Q: The target is the DUF2577 domain-containing protein from Anaerotruncus colihominis.

Target sequence: MYNETDLAAAIRRLAIGAVECGKPSALCYGTVLSAAPLRVQVDEKLVLGSAQLALSSLVSNFSVEMQVRHETDEAEGHRHAYEGKKEFTVLMGLAPGEKVALLRAQGGQQYYILDRVR

Starting minibinder: SNLEKSKKKMLKGFVEPLRIVKKYSPELAKLFLENHLSVLRAVGSEDMIKEVIKEYKRVMKEN

A: All structures and effects on binding here are a model's predictions, not measured results.

Q: Can the binder swap V43I be regarded as beneficial for engaging the target?

A: No, it is predicted to be inconsequential. In the binder's second helix, V43 rests against target V90. The longer isoleucine also reaches target V64, while binder V39 trades target F62 for Y2. These shifts appear to bring no net gain, so valine stays.

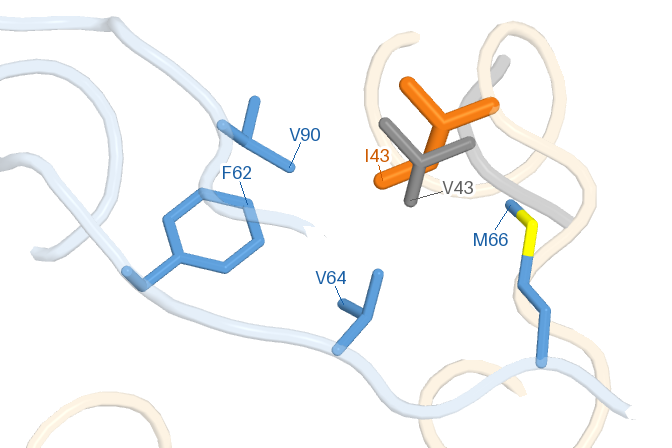
V43I beside target F62, V64, M66 and V90, with the old side chain gray, the new one orange and the target's residues blue. The close-ups each come from a single predicted structure, whose polar contacts are dashed; the discussion ignores those that don't recur across predictions.

Q: Does S6A+L40S make the binder bind better?

A: No, predicted binding is far worse, and the mutant cannot be placed reliably. In the first helix, binder S6 hydrogen-bonds to the backbone of target S63; in the second, L40 lies against target F62. Alanine lacks the hydroxyl and serine lacks leucine's hydrophobic bulk, so either loss could be responsible.

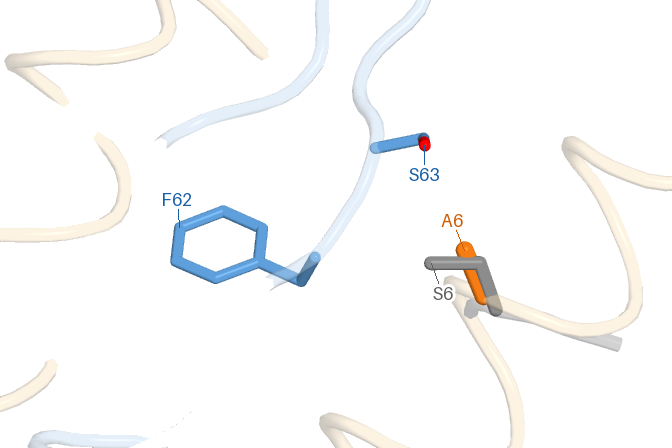
S6A overlaid on the earlier pose, near target F62 and S63.

Q: Relative to the best design so far, is L28F+S45Y tighter or looser?

A: Far looser in the model. Binder L28, in the second helix, touches target L7, and the binder's loop residue S45 touches target V64. The two aromatic rings may crowd these sites, but the mutant has no dependable arrangement to show whether either does.

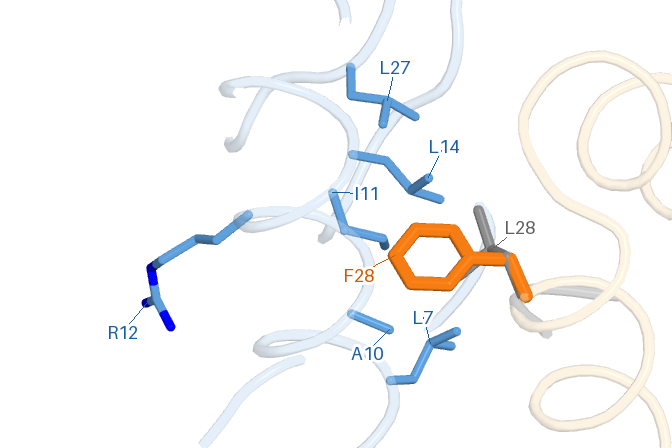
L28F overlaid on the earlier pose, among target L7, A10, I11 and L14.

Q: Could L40R boost affinity?

A: No, it is expected to reduce binding sharply. Binder L40 covers part of target F62, and with arginine no clear binding mode emerges. This single swap suggests that a long, charged side chain is a poor substitute in that hydrophobic patch.

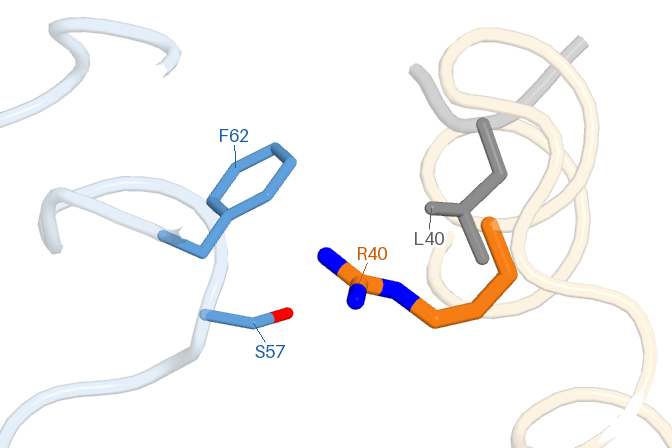
L40R with target S57 and F62.

Q: Is G13Y+L31K beneficial?

A: No, it is predicted to be highly detrimental, leaving the binder's placement uncertain. In the first helix, binder G13 makes a backbone-to-backbone hydrogen bond with target S57, a close approach that tyrosine might block. In the second, L31 contacts target D6 and L7, and lysine may suit the latter poorly. The two effects cannot be separated.

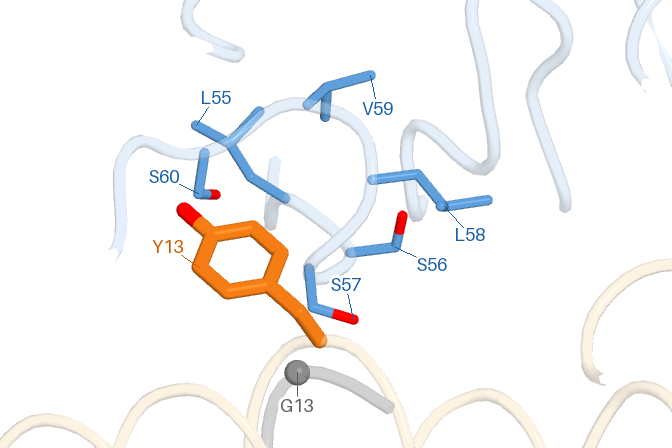
G13Y overlaid on the earlier pose, beside target S56, S57 and L58.

Q: Does S25W+N35Y improve binding?

A: No, modelled binding is much worse, with no convincing complex. The binder's loop residue S25 only grazes target L14, while N35, in its second helix, contacts target L58 and hydrogen-bonds to target D115. Losing that bond or having to fit either large ring could explain the drop.

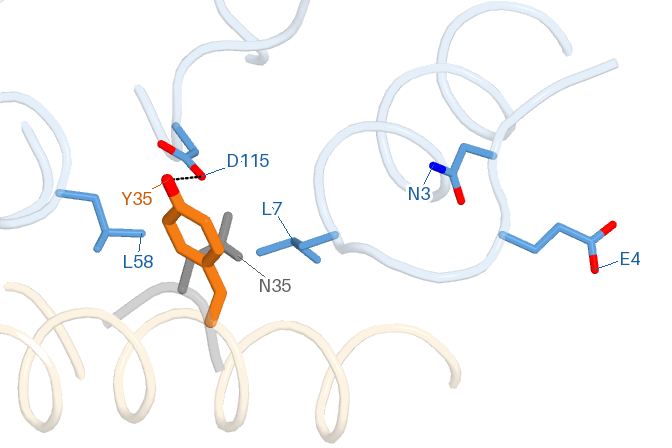
N35Y near target L7, L58 and D115.

Q: Is the F32L mutant a tighter or a looser binder?

A: Much looser, by prediction. From the second helix, binder F32 nestles against target S56, L58 and L114. Leucine is also hydrophobic, yet the model no longer settles on a fit, so the ring's size and flat shape probably matter.

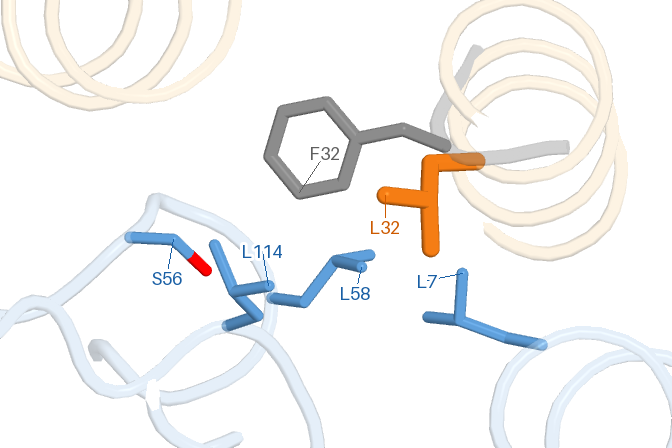
F32L overlaid on the earlier pose, among target L7, S56, L58 and L114.

Q: Could L28I+V43G strengthen the interaction?

A: No, computed binding falls steeply, and the docking becomes unreliable. Isoleucine reshapes the binder side chain facing target L7, while glycine removes the one touching target V90. Glycine also tends to destabilize helices, though neither swap can be blamed individually.

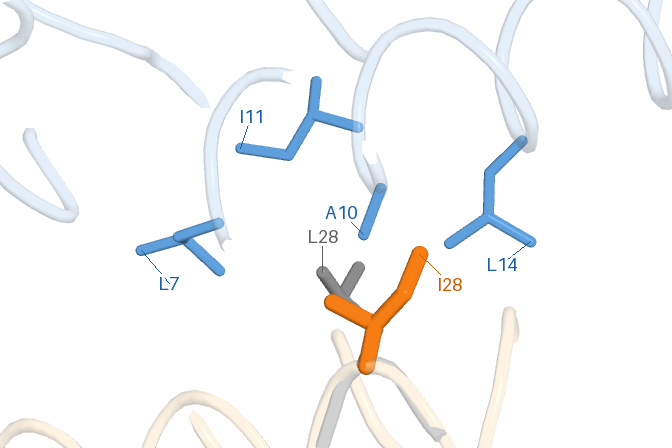
L28I overlaid on the earlier pose, with target L7, A10, I11 and L14.

Q: Would P17F+L28Y benefit engagement of the target?

A: No, it is predicted to be very detrimental. Binder P17, in the first helix, fits against target S56 and Y112, and binder L28 meets target L7. Either site may lack room for an aromatic ring, but the mutant's geometry is too uncertain to tell.

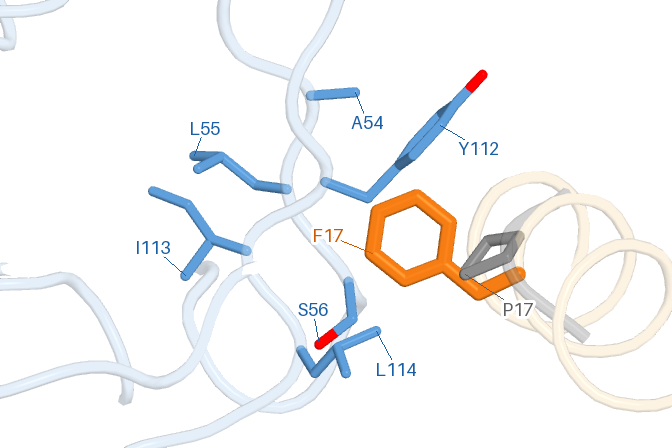
P17F beside target S56, Y112 and L114.

Q: Does P17A make it bind better?

A: No, it binds far worse in the model and finds no trustworthy position. Since both the smaller and the larger replacement appear in much weaker mutants, proline may offer a particular fit against target S56 and Y112, or shape the binder's helix in a useful way.

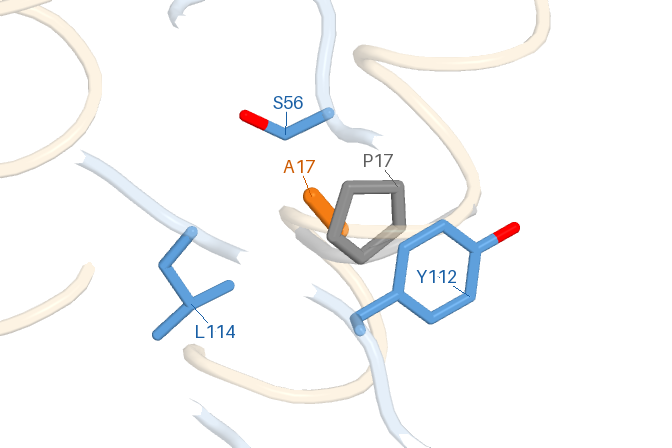
P17A overlaid on the earlier pose, near target S56, Y112 and L114.

Q: Against the best design so far, is Y24L+L31Y tighter or looser?

A: Tighter, the prediction says. At the end of the binder's first helix, position 24 shifts its contact from target A26 to L27. Binder Y31 keeps target D6 and L7 and adds A10. Better hydrophobic packing at either site could account for the gain, and both swaps are carried forward.

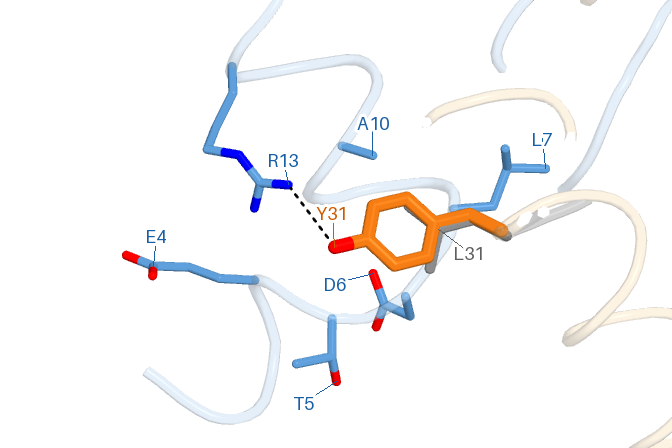
L31Y with target D6, L7, A10 and R13.

Q: Could adding S6Q+V43F boost affinity?

A: No, a large reduction is expected, and no well-defined complex forms. Glutamine may be too long to reproduce the hydrogen bond from binder S6 to the backbone of target S63. Phenylalanine may also overfill the space by target V90, although isoleucine is tolerated there.

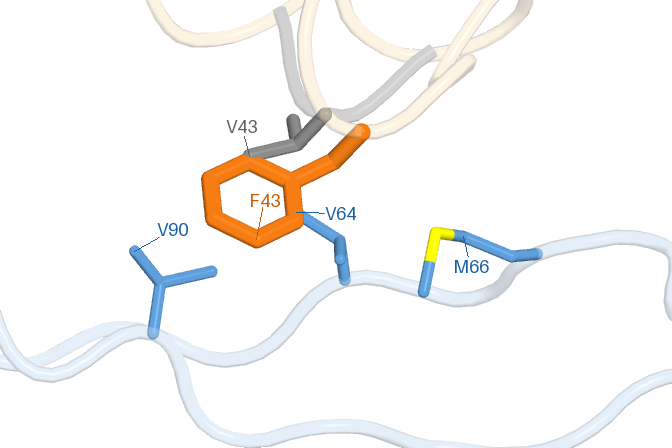
V43F beside target V64, M66 and V90.

Q: Can H36L+V39L be considered beneficial?

A: No, the model finds it strongly detrimental and cannot seat the binder with confidence. In the binder's second helix, H36 hydrogen-bonds to target S57 and touches L58, while binder V39 meets target F62 and M92. Leucine cannot supply that side-chain bond at 36 and adds bulk at 39; either might hurt.

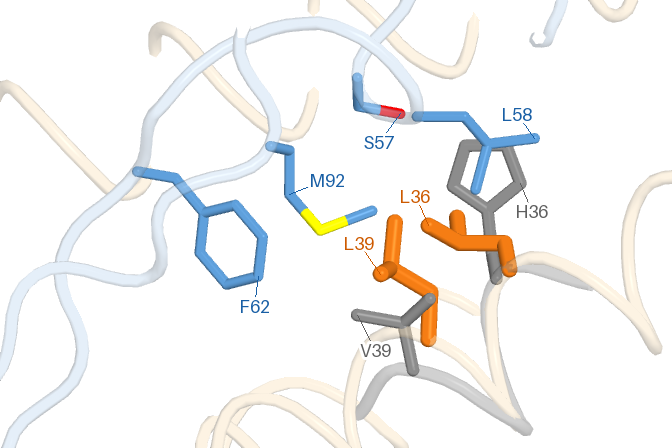
H36L+V39L overlaid on the earlier pose, with target S57, L58, F62 and M92.

Q: Does F14E+N35D give better binding?

A: No, predicted binding is far worse, with no reliable orientation. Binder F14, in the first helix, only brushes target S57, though it might support the binder's own fold. Binder N35 touches target L7 and L58 and hydrogen-bonds to D115. Aspartate there would plausibly repel target D115, but F14E may contribute too.

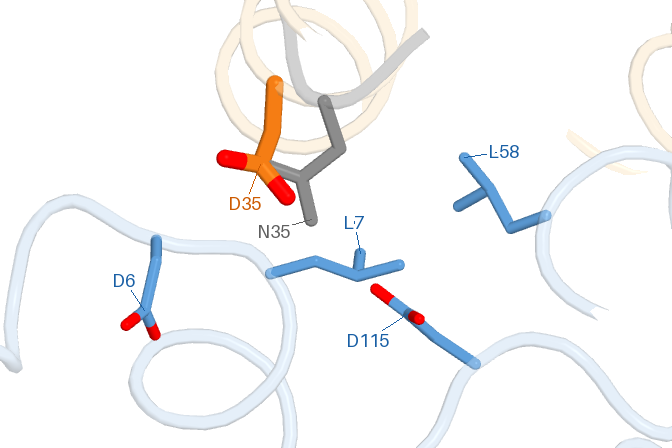
N35D overlaid on the earlier pose, near target D6, L7, L58 and D115.

Q: Is I20V+L28I tighter or looser than the best design so far?

A: Looser, as computed. In the first helix, binder position 20 still touches target L103 with the shorter valine. In the best design so far, binder L28 contacts target L7, A10, I11 and L14, and isoleucine loses L7. Thinner hydrophobic packing is a reasonable explanation, and both swaps may play a part.

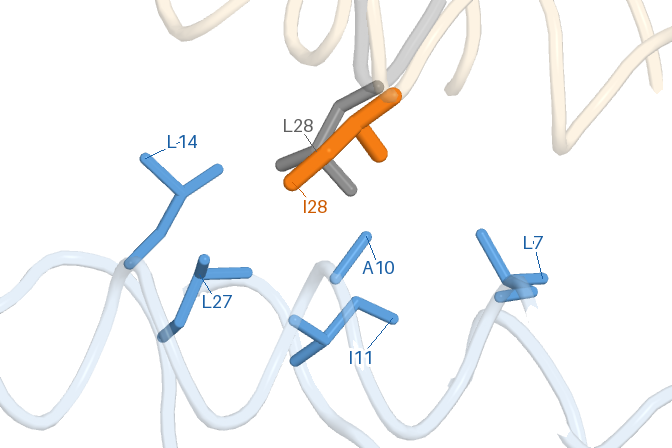
L28I among target L7, A10, I11 and L14.

Q: Could I20K+L24I raise affinity?

A: No, it is predicted to lower it greatly, leaving the interface unresolved. Lysine brings a charge to where binder I20 meets hydrophobic target L103. Isoleucine branches closer to the backbone than binder L24 and might fit target L27 less well. Either could be the cause.

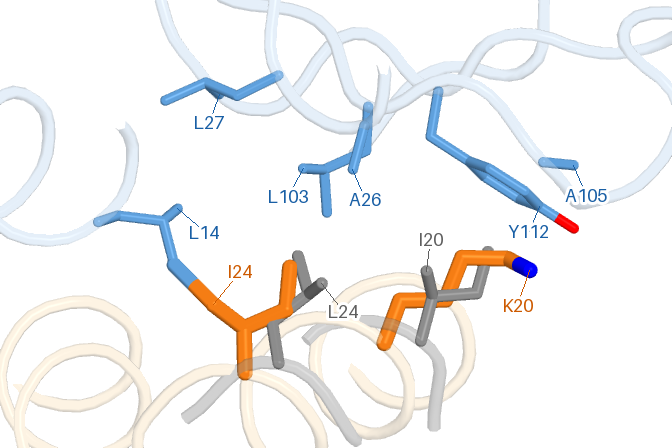
I20K+L24I with target A26, L27, L103, A105 and Y112.

Q: Is N35R beneficial for engaging the target?

A: Yes, it is predicted to be beneficial. Binder R35 keeps the contact with target L58 and replaces the hydrogen bond to target D115 with a salt bridge, though it no longer touches target L7. Target S57 gains a backbone hydrogen bond with binder M10 and loses its bond with binder H36. The charge pairing probably drives the gain, and N35R is kept.

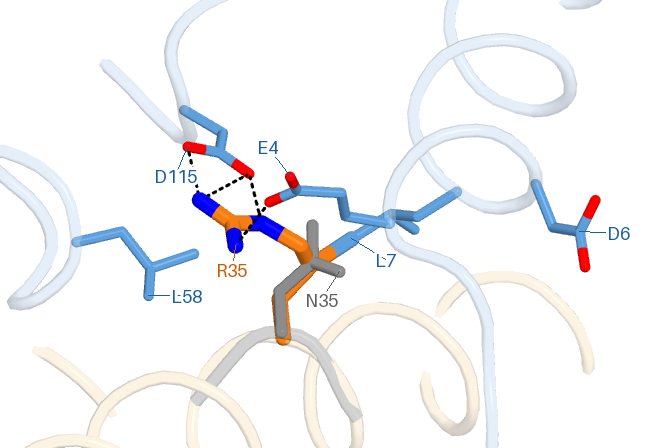
N35R beside target L7, L58 and D115.

Q: Does M10Y+M48L make the binder bind better?

A: Yes, modelled binding goes up. In the first helix, binder Y10 retains methionine's backbone hydrogen bond to target S57 and its contacts with S57 and F62. In the third, binder M48 has no steady target contact, whereas L48 reaches target F62. Binder V21, R35 and H36 also pick up contacts with target L103, T5 and S57, respectively. Fuller coverage of F62 may help, but neither swap earns the credit alone. Both are carried forward.

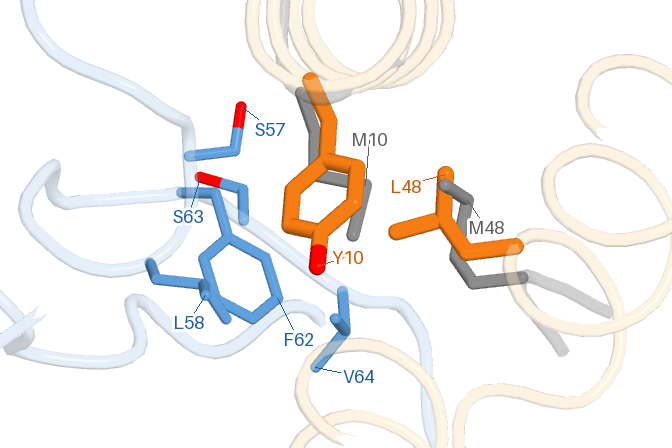
M10Y+M48L around target S57, F62 and V64.

Q: Relative to that design, is Y10R tighter or looser?

A: Far looser, by prediction. Binder R10 still touches target S57 and F62 and hydrogen-bonds to the S57 backbone. Binder E16, V21 and E27 lose packing against target Y112, L103 and L14, respectively, while binder L24 gains target L103 and binder Y31 gains target D6 and L7. These mixed changes do not clearly explain so large a drop, though a charge beside target F62 may be costly. Tyrosine stays.

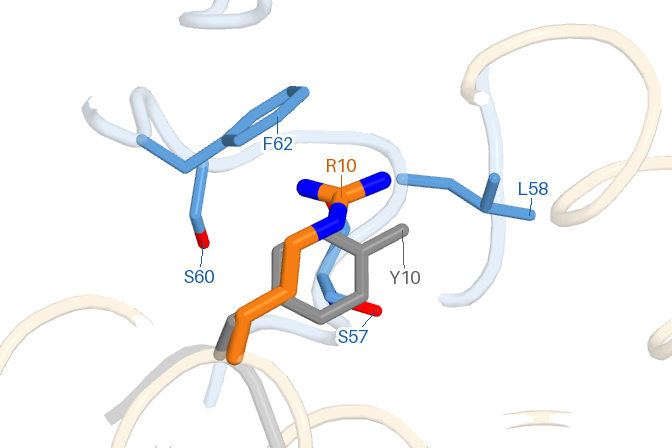
Y10R near target S57, L58, S60 and F62.

Q: Which design is best overall?

A: The one carrying M10Y+Y24L+L31Y+N35R+M48L. It is predicted to bind far better than the start, with a confidently modelled interface.

Its sequence: SNLEKSKKKYLKGFVEPLRIVKKLSPELAKYFLERHLSVLRAVGSEDLIKEVIKEYKRVMKEN

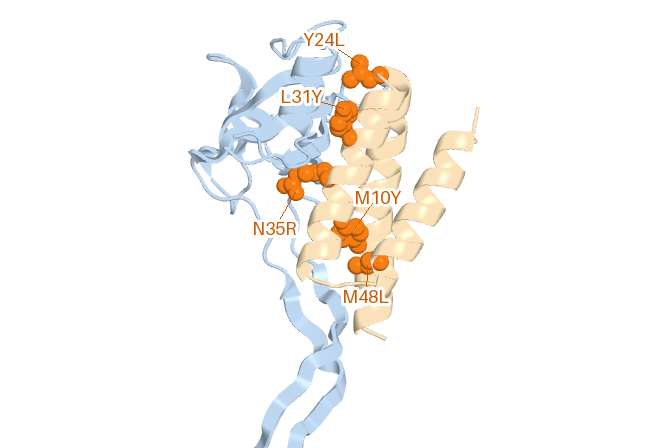
The whole final complex, with the target pale blue, the binder pale orange and the side chains that differ from the start as orange spheres.

Q: What does this target want from a binder?

A: The predictions favor closely fitted hydrophobic side chains around a few polar anchors. Target F62 is surrounded by binder Y10, V39, L40, V43 and L48, with isoleucine also acceptable at 43. Around target S56, single swaps support proline at binder position 17 and phenylalanine at 32. Binder I20 and V21 cover target L103, binder L24 meets target L27, and binder L28 and Y31 lie along the target helix around A10.

For polar contacts, the predictions favor arginine at binder position 35, opposite target D115. The best design also keeps hydrogen bonds from binder S6, G13 and E16 to target S63, S57 and Y112, respectively, although none is tested alone.

The clearest things to avoid are arginine at binder positions 10 or 40, beside target F62, and smaller side chains at 17 or 32. Paired swaps argue more tentatively against bulk at binder position 13, charge at 20, an acid at 35 and replacing the leucine at 28.